# Designing a minibinder for a Micromonospora DUF4926 protein

The target is a DUF4926 domain-containing protein from Micromonospora.

Target sequence: MELYDVVEVHEARPSEQLSAGAVGSVVDVFDGPPPMFEVEFADAGGRTIAMVTLRADQMVQGDGHL

Starting binder: SLDLEKLIAEEEFWRSLAYMVMDAAAKDDPEMAEIFKKHKHNFQVESLTAKRDGDNAVVTATISDKNGNVYTFTATLPESELARLQ

Predicted complex (target, then binder):
């Protein structure tokens, strides 16, 4: 996972109004054990609907199979 | 392998591509950096175009704000960087 990667969340996050498989963009990367990623989710109008800090195991790059 | 035309056609990649172009353009141009900083997280992507240039692509992203103002960013990006989005 790197800056500006397209990712999907594994599980729904109702508190952020995100369904399982919601697609977002990595907009920041935080080094450290473990590495953390800030992911932006936007609606069709370009309005940010959620900005969520995730571990790599909470998302997949462009693949929602899990 | 990188399919540049498919990459810029798929709307799920548009926001990441626009961020990549804006960030790259901002590194070399303080005026573009101010526009990027001002509109980060609050923009629509109006269009993306790209042209292959050797091992790179020249990518142009056009974004708009909530008021309908339009801004154009252009950057040369390595194909290896773009391939990460596929």
């Amino acid at each position: 996972m790197e800056l500006y990667d397209v990712v999907e969340v594994h599980e729904a996050r109702p508190s952020e109004q995100l369904s399982a498989g919601a697609v977002g963009s990595v907009v920041d990367v935080f080094d450290g054990p473990p590495p953390m990623f800030e992911v932006e989710f936007a609606d069709a109008g370009g309005r940010t609907i959620a900005m969520v800090t995730l571990r790599a195991d909470q998302m997949v790059q462009g693949d929602g199979h899990l | 392998s990188l399919d540049l035309e498919k990459l810029i056609a798929e709307e799920e990649f548009w926001r990441s591509l626009a961020y990549m172009v804006m960030d790259a353009a901002a590194k070399d141009d303080p005026e573009m950096a101010e526009i990027f900083k001002k509109h980060k997280h609050n923009f629509q992507v109006e269009s993306l175009t790209a042209k292959r240039d050797g091992d790179n692509a020249v990518v142009t992203a056009t974004i708009s704000d909530k008021n309908g103002n339009v801004y154009t960013f252009t950057a040369t990006l390595p194909e290896s960087e773009l391939a990460r989005l596929q």

All structures and binding effects described here are model predictions, not experimental findings.

## 1. E10->N/F13->V

Q: Is the E10->N/F13->V mutant predicted to bind worse than the starting binder?

A: No, better, and it becomes the parent for subsequent changes. The smaller V13 keeps phenylalanine's hydrophobic contact with target V6, while position 10 has no steady partner before or after. Binder E12 now lies against target V23, near E8, and binder S16 gains a backbone hydrogen bond to target S25. Neither change can be credited alone.

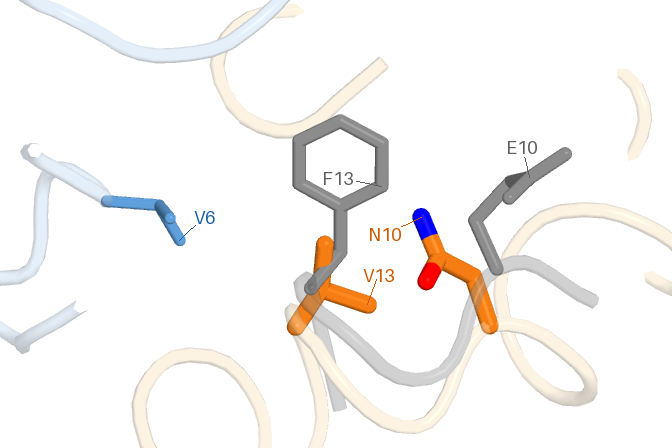
E10->N/F13->V near target V6, with old side chains gray, new ones orange and target residues blue. In every panel, a dashed line is a polar contact in that particular model; a bond that most other predictions lack is treated as absent in the text.

## 2. M20->D/Q44->M/R84->F

Q: Which is predicted to bind more strongly, M20->D/Q44->M/R84->F or the parent?

A: The parent, by far. The mutant cannot be placed reliably. In the parent, M20 rests on target Y4, Q44 hydrogen-bonds to target G45, and R84 forms salt bridges with target E2 and D5. Losing those bridges and putting a charge against an aromatic ring could both hurt.

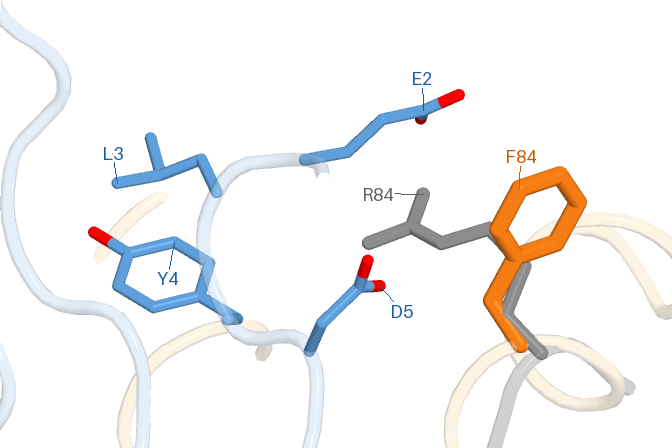
R84->F overlaid on the parent's pose, beside target E2, L3, Y4 and D5.

## 3. Q44->Y

Q: Could you tell me whether Q44->Y improves predicted affinity?

A: No, it holds steady, and the parent stays. Tyrosine gives up glutamine's hydrogen bond to the backbone of target G45 but still covers G45 and G46. A flat ring against glycines may be a fair exchange.

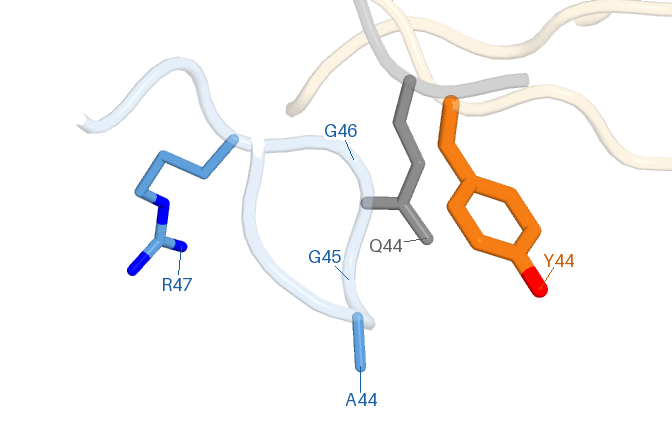
Q44->Y beside target A44, G45, G46 and R47.

## 4. V13->F/D23->Y/L85->K

Q: Is modelled binding preserved in V13->F/D23->Y/L85->K?

A: No, it is greatly reduced, and no reliable pose emerges. The starting binder accommodated F13, so suspicion falls on the other changes. Bulky tyrosine replaces D23, which hydrogen-bonds to target Y4, and charged lysine replaces L85, which grazes target Y4 and V6.

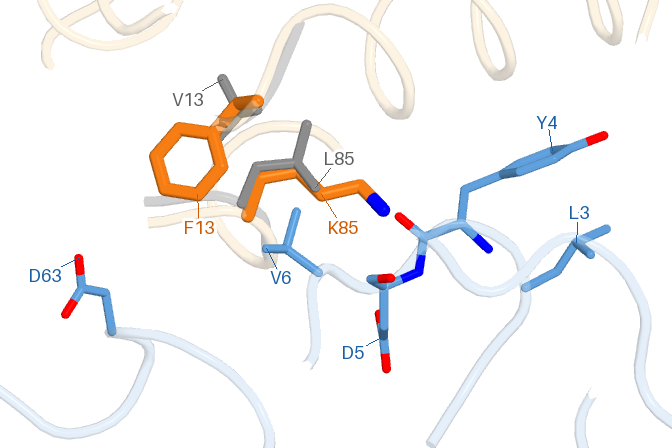
V13->F/L85->K overlaid on the parent's pose, near target Y4, D5, V6 and D63.

## 5. K40->E

Q: Would you expect K40->E to destabilise the complex?

A: No, predicted stability stays about the same, and the change is dropped. Binder K40 only brushes target V27, and glutamate finds no steady partner. Nearby contacts shift, but this loop position seems too peripheral for its charge to matter.

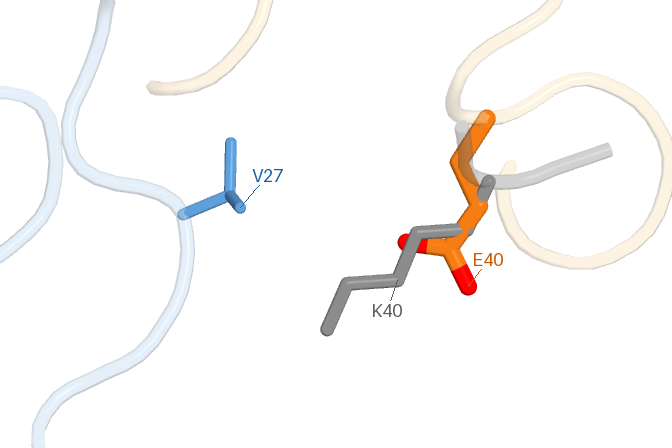
K40->E near target V27.

## 6. E12->G

Q: True or false: E12->G is predicted to bind less tightly than the parent.

A: False; it is modelled as tighter and becomes the parent. Glycine sacrifices the contact with target V23 but removes a negative charge near target E8. Binder N10 now hydrogen-bonds to target H65 and the backbone of D63, and rests against H65. Both the reduced repulsion and these new contacts plausibly help.

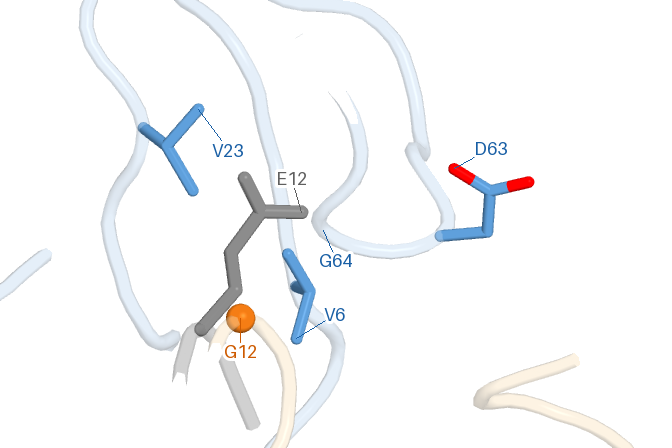
E12->G with target V6, V23, D63 and G64.

## 7. R84->S

Q: Is R84->S expected to bind the target worse?

A: Yes, worse, so R84 stays. Serine keeps the backbone hydrogen bond to target Q61 but loses the salt bridges to E2 and D5 and the hydrogen bond to L3. This acidic patch appears to prefer a long, positive side chain.

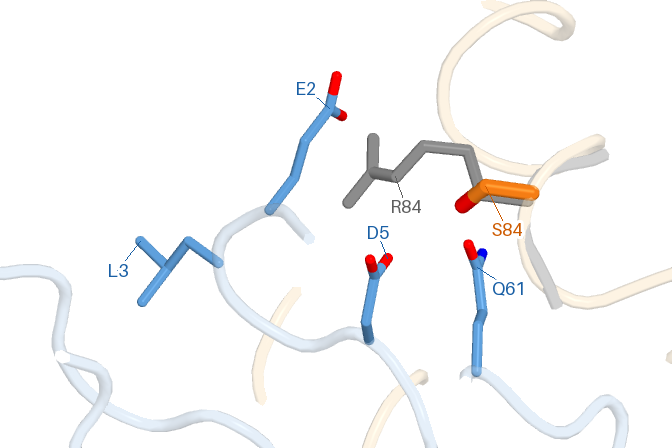
R84->S with target E2, L3, D5 and Q61.

## 8. E81->K

Q: Rank E81->K against the parent: which has the stronger predicted binding?

A: The mutant, which becomes the parent. Neither residue touches the target steadily, and binder R84 loses its hydrogen bond to target L3, so contacts do not explain the gain. A more positive binder may suit this acidic target at longer range.

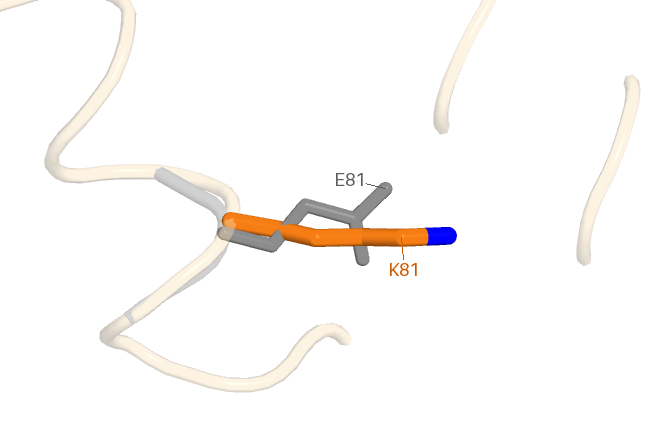
E81->K, with no target residue close enough to draw.

## 9. R15->K/H41->F/R84->A

Q: Does R15->K/H41->F/R84->A improve computed affinity?

A: No, it drops sharply, and the parent stays. K15 keeps the salt bridge to target E40 but loses arginine's packing against A42 and G46. F41 still meets target V27 and M51 but cannot hydrogen-bond to E40. A84 forfeits the bridges to target E2 and D5, probably part of the cost given mutant 7.

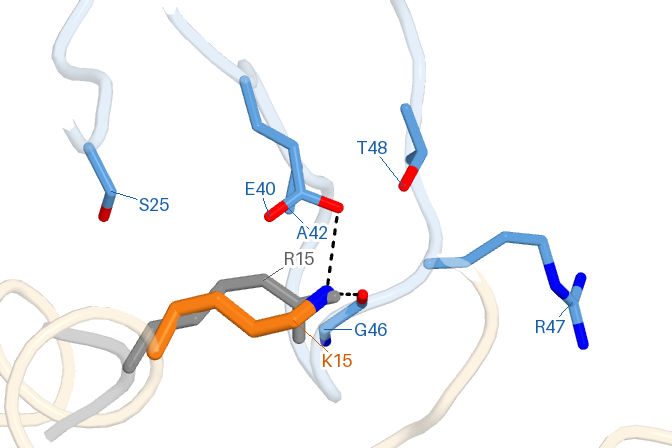
R15->K with target S25, E40, A42 and G46.

## 10. D23->I/Q86->H

Q: Does predicted binding survive D23->I/Q86->H?

A: No, it is much weaker, and the mutant is set aside without a trustworthy pose. Binder Q86 only skims target D63, whereas D23 both touches and hydrogen-bonds to target Y4. Isoleucine cannot supply that bond, making it the likelier cause, though the change is not tested alone.

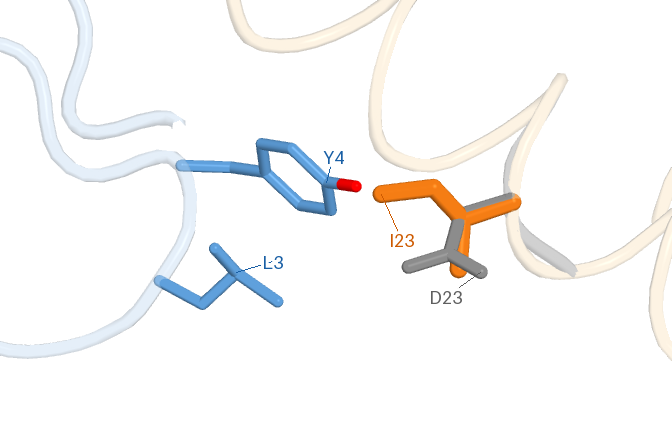
D23->I overlaid on the parent's pose, beside target L3 and Y4.

## 11. R15->N/F43->L

Q: Should we expect R15->N/F43->L to destabilise the complex?

A: Yes, it is predicted to be less stable, so the parent stays. Short, neutral N15 loses the salt bridge to target E40 and the hydrogen bond to G46. The backbone pairing between binder position 43 and target G46 also disappears, so either change could contribute.

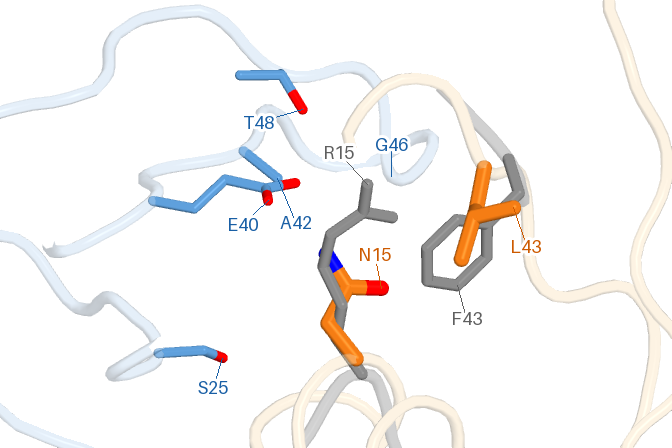
R15->N/F43->L with target S25, E40, A42 and G46.

## 12. R15->N/F43->N

Q: True or false: modelled binding is weaker for R15->N/F43->N than for the parent.

A: True, and the mutant is dropped. Here N15 hydrogen-bonds to target S25 and E40, but the salt bridge is again missing, as is position 43's backbone bond to target G46. The new polar contacts apparently cannot compensate.

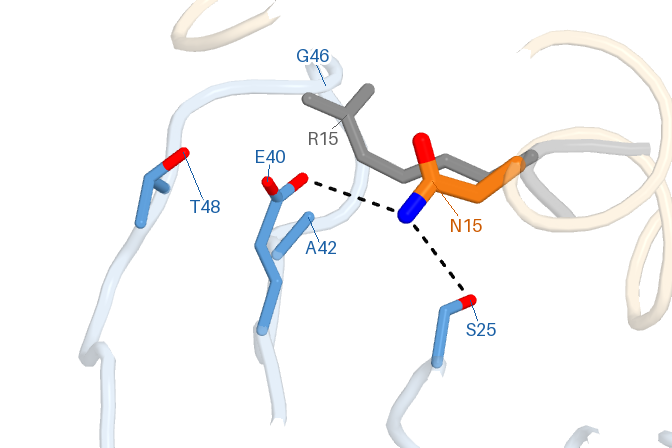
R15->N with target S25, E40, A42 and G46.

## 13. D28->E/H41->V/Q44->Y

Q: Is D28->E/H41->V/Q44->Y predicted to bind worse?

A: No, better, and all three changes carry forward. V41 gives up histidine's contacts with target V27 and M51 and its hydrogen bonds to E40 and T48. However, binder N42 gains a backbone hydrogen bond to target T48, while binder R15 and Y19 settle against target E40 and S25, respectively. Position 28 has no steady contact, and Y44 still covers target G45. A smaller residue at 41 may let its neighbours fit better, but its effect is not isolated.

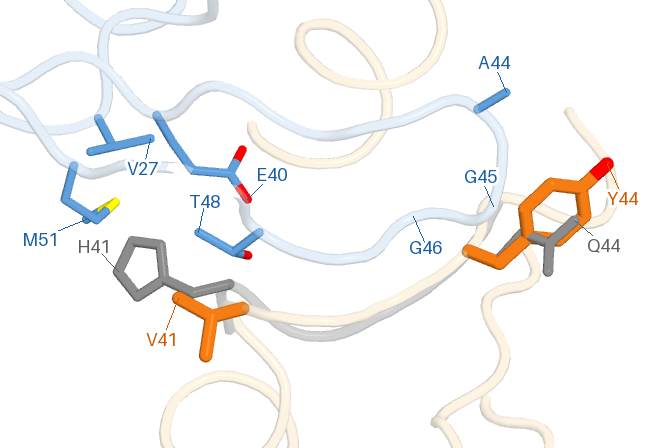
H41->V/Q44->Y with target V27, E40, G45, T48 and M51.

## 14. R15->Y

Q: Between R15->Y and the parent, which is modelled as the stronger binder?

A: The parent, by a wide margin. The mutant has no dependable pose. Arginine pairs with target E40, lies across A42 and hydrogen-bonds to the backbone of G46. A neutral, rigid ring probably cannot reproduce that combination.

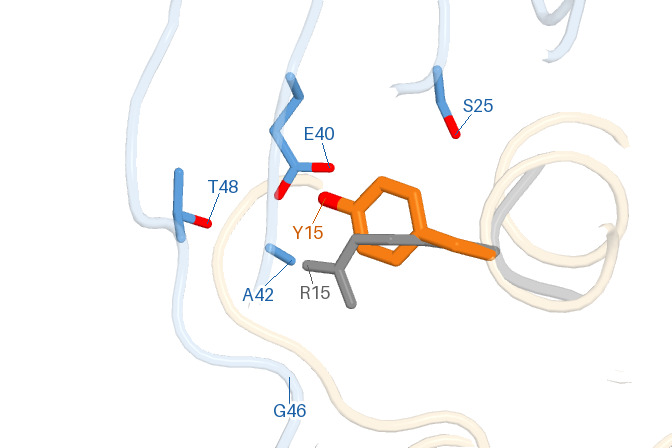
R15->Y overlaid on the parent's pose, near target E40, A42 and G46.

## 15. G12->E/M32->K/Y44->Q

Q: Can G12->E/M32->K/Y44->Q raise predicted affinity?

A: No, it falls steeply, and the parent stays. E12 again sits near target E8, and binder N10 loses its hold on target D63 and H65, reversing the gains of mutant 6. Q44 still touches target G45. Position 32 has no steady target contact, though lysine there might disturb the binder's own fold.

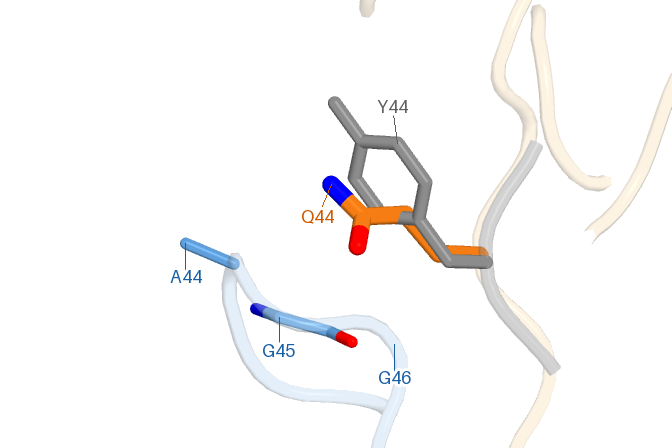
Y44->Q beside target A44, G45 and G46.

## 16. N10->H

Q: Is computed binding preserved with N10->H?

A: No, it is reduced, so N10 stays. Histidine still leans on target H65 but loses the hydrogen bonds to H65 and D63, and binder V13 loses its contact with target V6. Asparagine's compact amide seems the better fit.

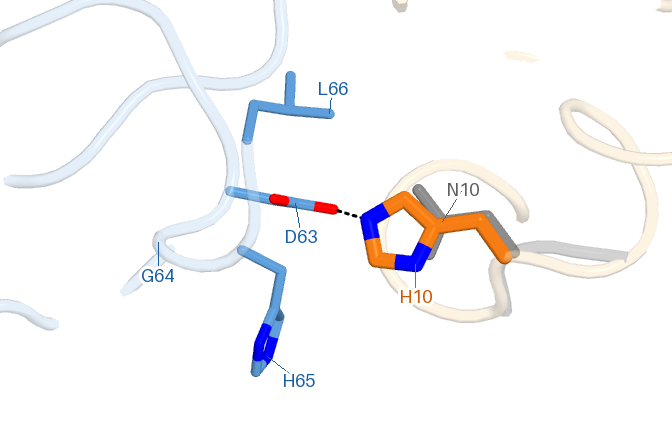
N10->H with target D63, G64, H65 and L66.

## 17. R84->K

Q: Would you expect a less stable complex with R84->K?

A: Yes, predicted stability falls, and R84 is retained. Lysine keeps the salt bridge to target E2 but loses the one to D5 and the backbone hydrogen bond to Q61. Charge alone seems insufficient: arginine's broad, forked tip can engage both acids.

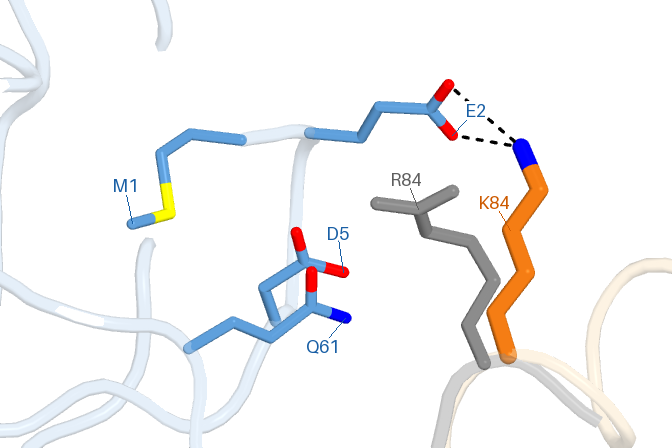
R84->K with target M1, E2, D5 and Q61.

## 18. Y19->F/F43->Y/L85->A

Q: True or false: Y19->F/F43->Y/L85->A is predicted to bind less tightly than the parent.

A: True, far less tightly, and the parent stands. The mutant's placement is uncertain. Binder Y19 nestles among target Y4, S25, V27 and E40, and phenylalanine lacks the hydroxyl that bonds to E40. That loss may matter, but enlarging F43 or trimming L85 could also contribute.

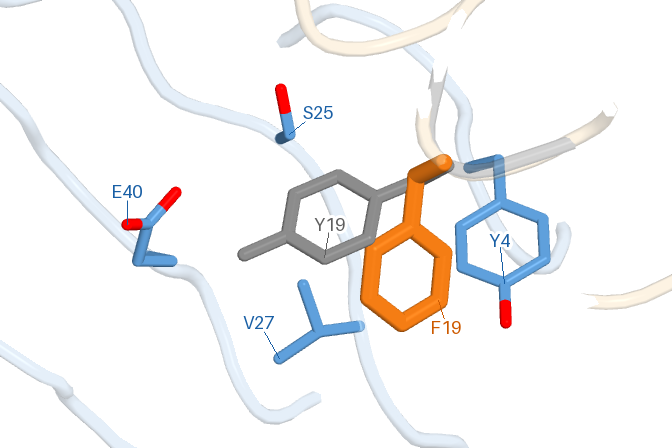
Y19->F overlaid on the parent's pose, among target Y4, S25, V27 and E40.

## What this target wants

The best design is mutant 13, predicted to bind far better than the start, with a confidently modelled interface. It carries E10->N/E12->G/F13->V/D28->E/H41->V/Q44->Y/E81->K.

Final binder: SLDLEKLIANEGVWRSLAYMVMDAAAKEDPEMAEIFKKHKVNFYVESLTAKRDGDNAVVTATISDKNGNVYTFTATLPESKLARLQ

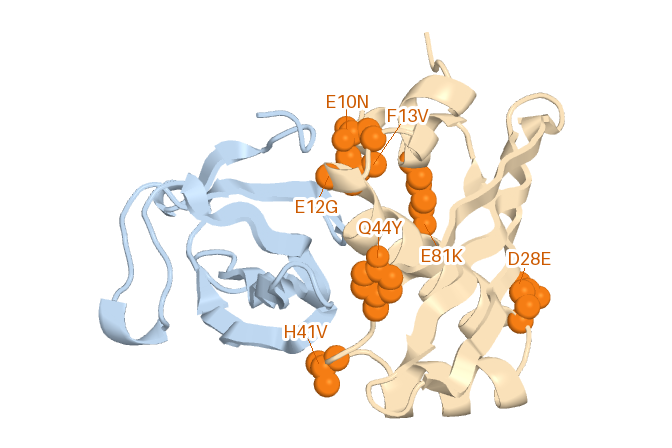
The final complex, with the target pale blue, the binder pale orange and side chains that differ from the start as orange spheres.

The predictions favor arginine at binder positions 15 and 84, the first facing target E40 and the second E2 and D5. They also favor asparagine at 10, bonding to target D63 and H65, together with glycine at 12.

Binder Y19, M20 and D23 surround target Y4 with aromatic, hydrophobic and hydrogen-bonding side chains, and F43 pairs its backbone with target G46. These look worth keeping, although the evidence comes from combined changes. Binder S16, which bonds to target Y4 and S25, is untested. Valine suffices at binder positions 13 and 41, and either glutamine or tyrosine suits 44.

The predictions disfavor an acid near target E8, histidine at binder position 10, and replacing either key arginine, even with lysine at 84.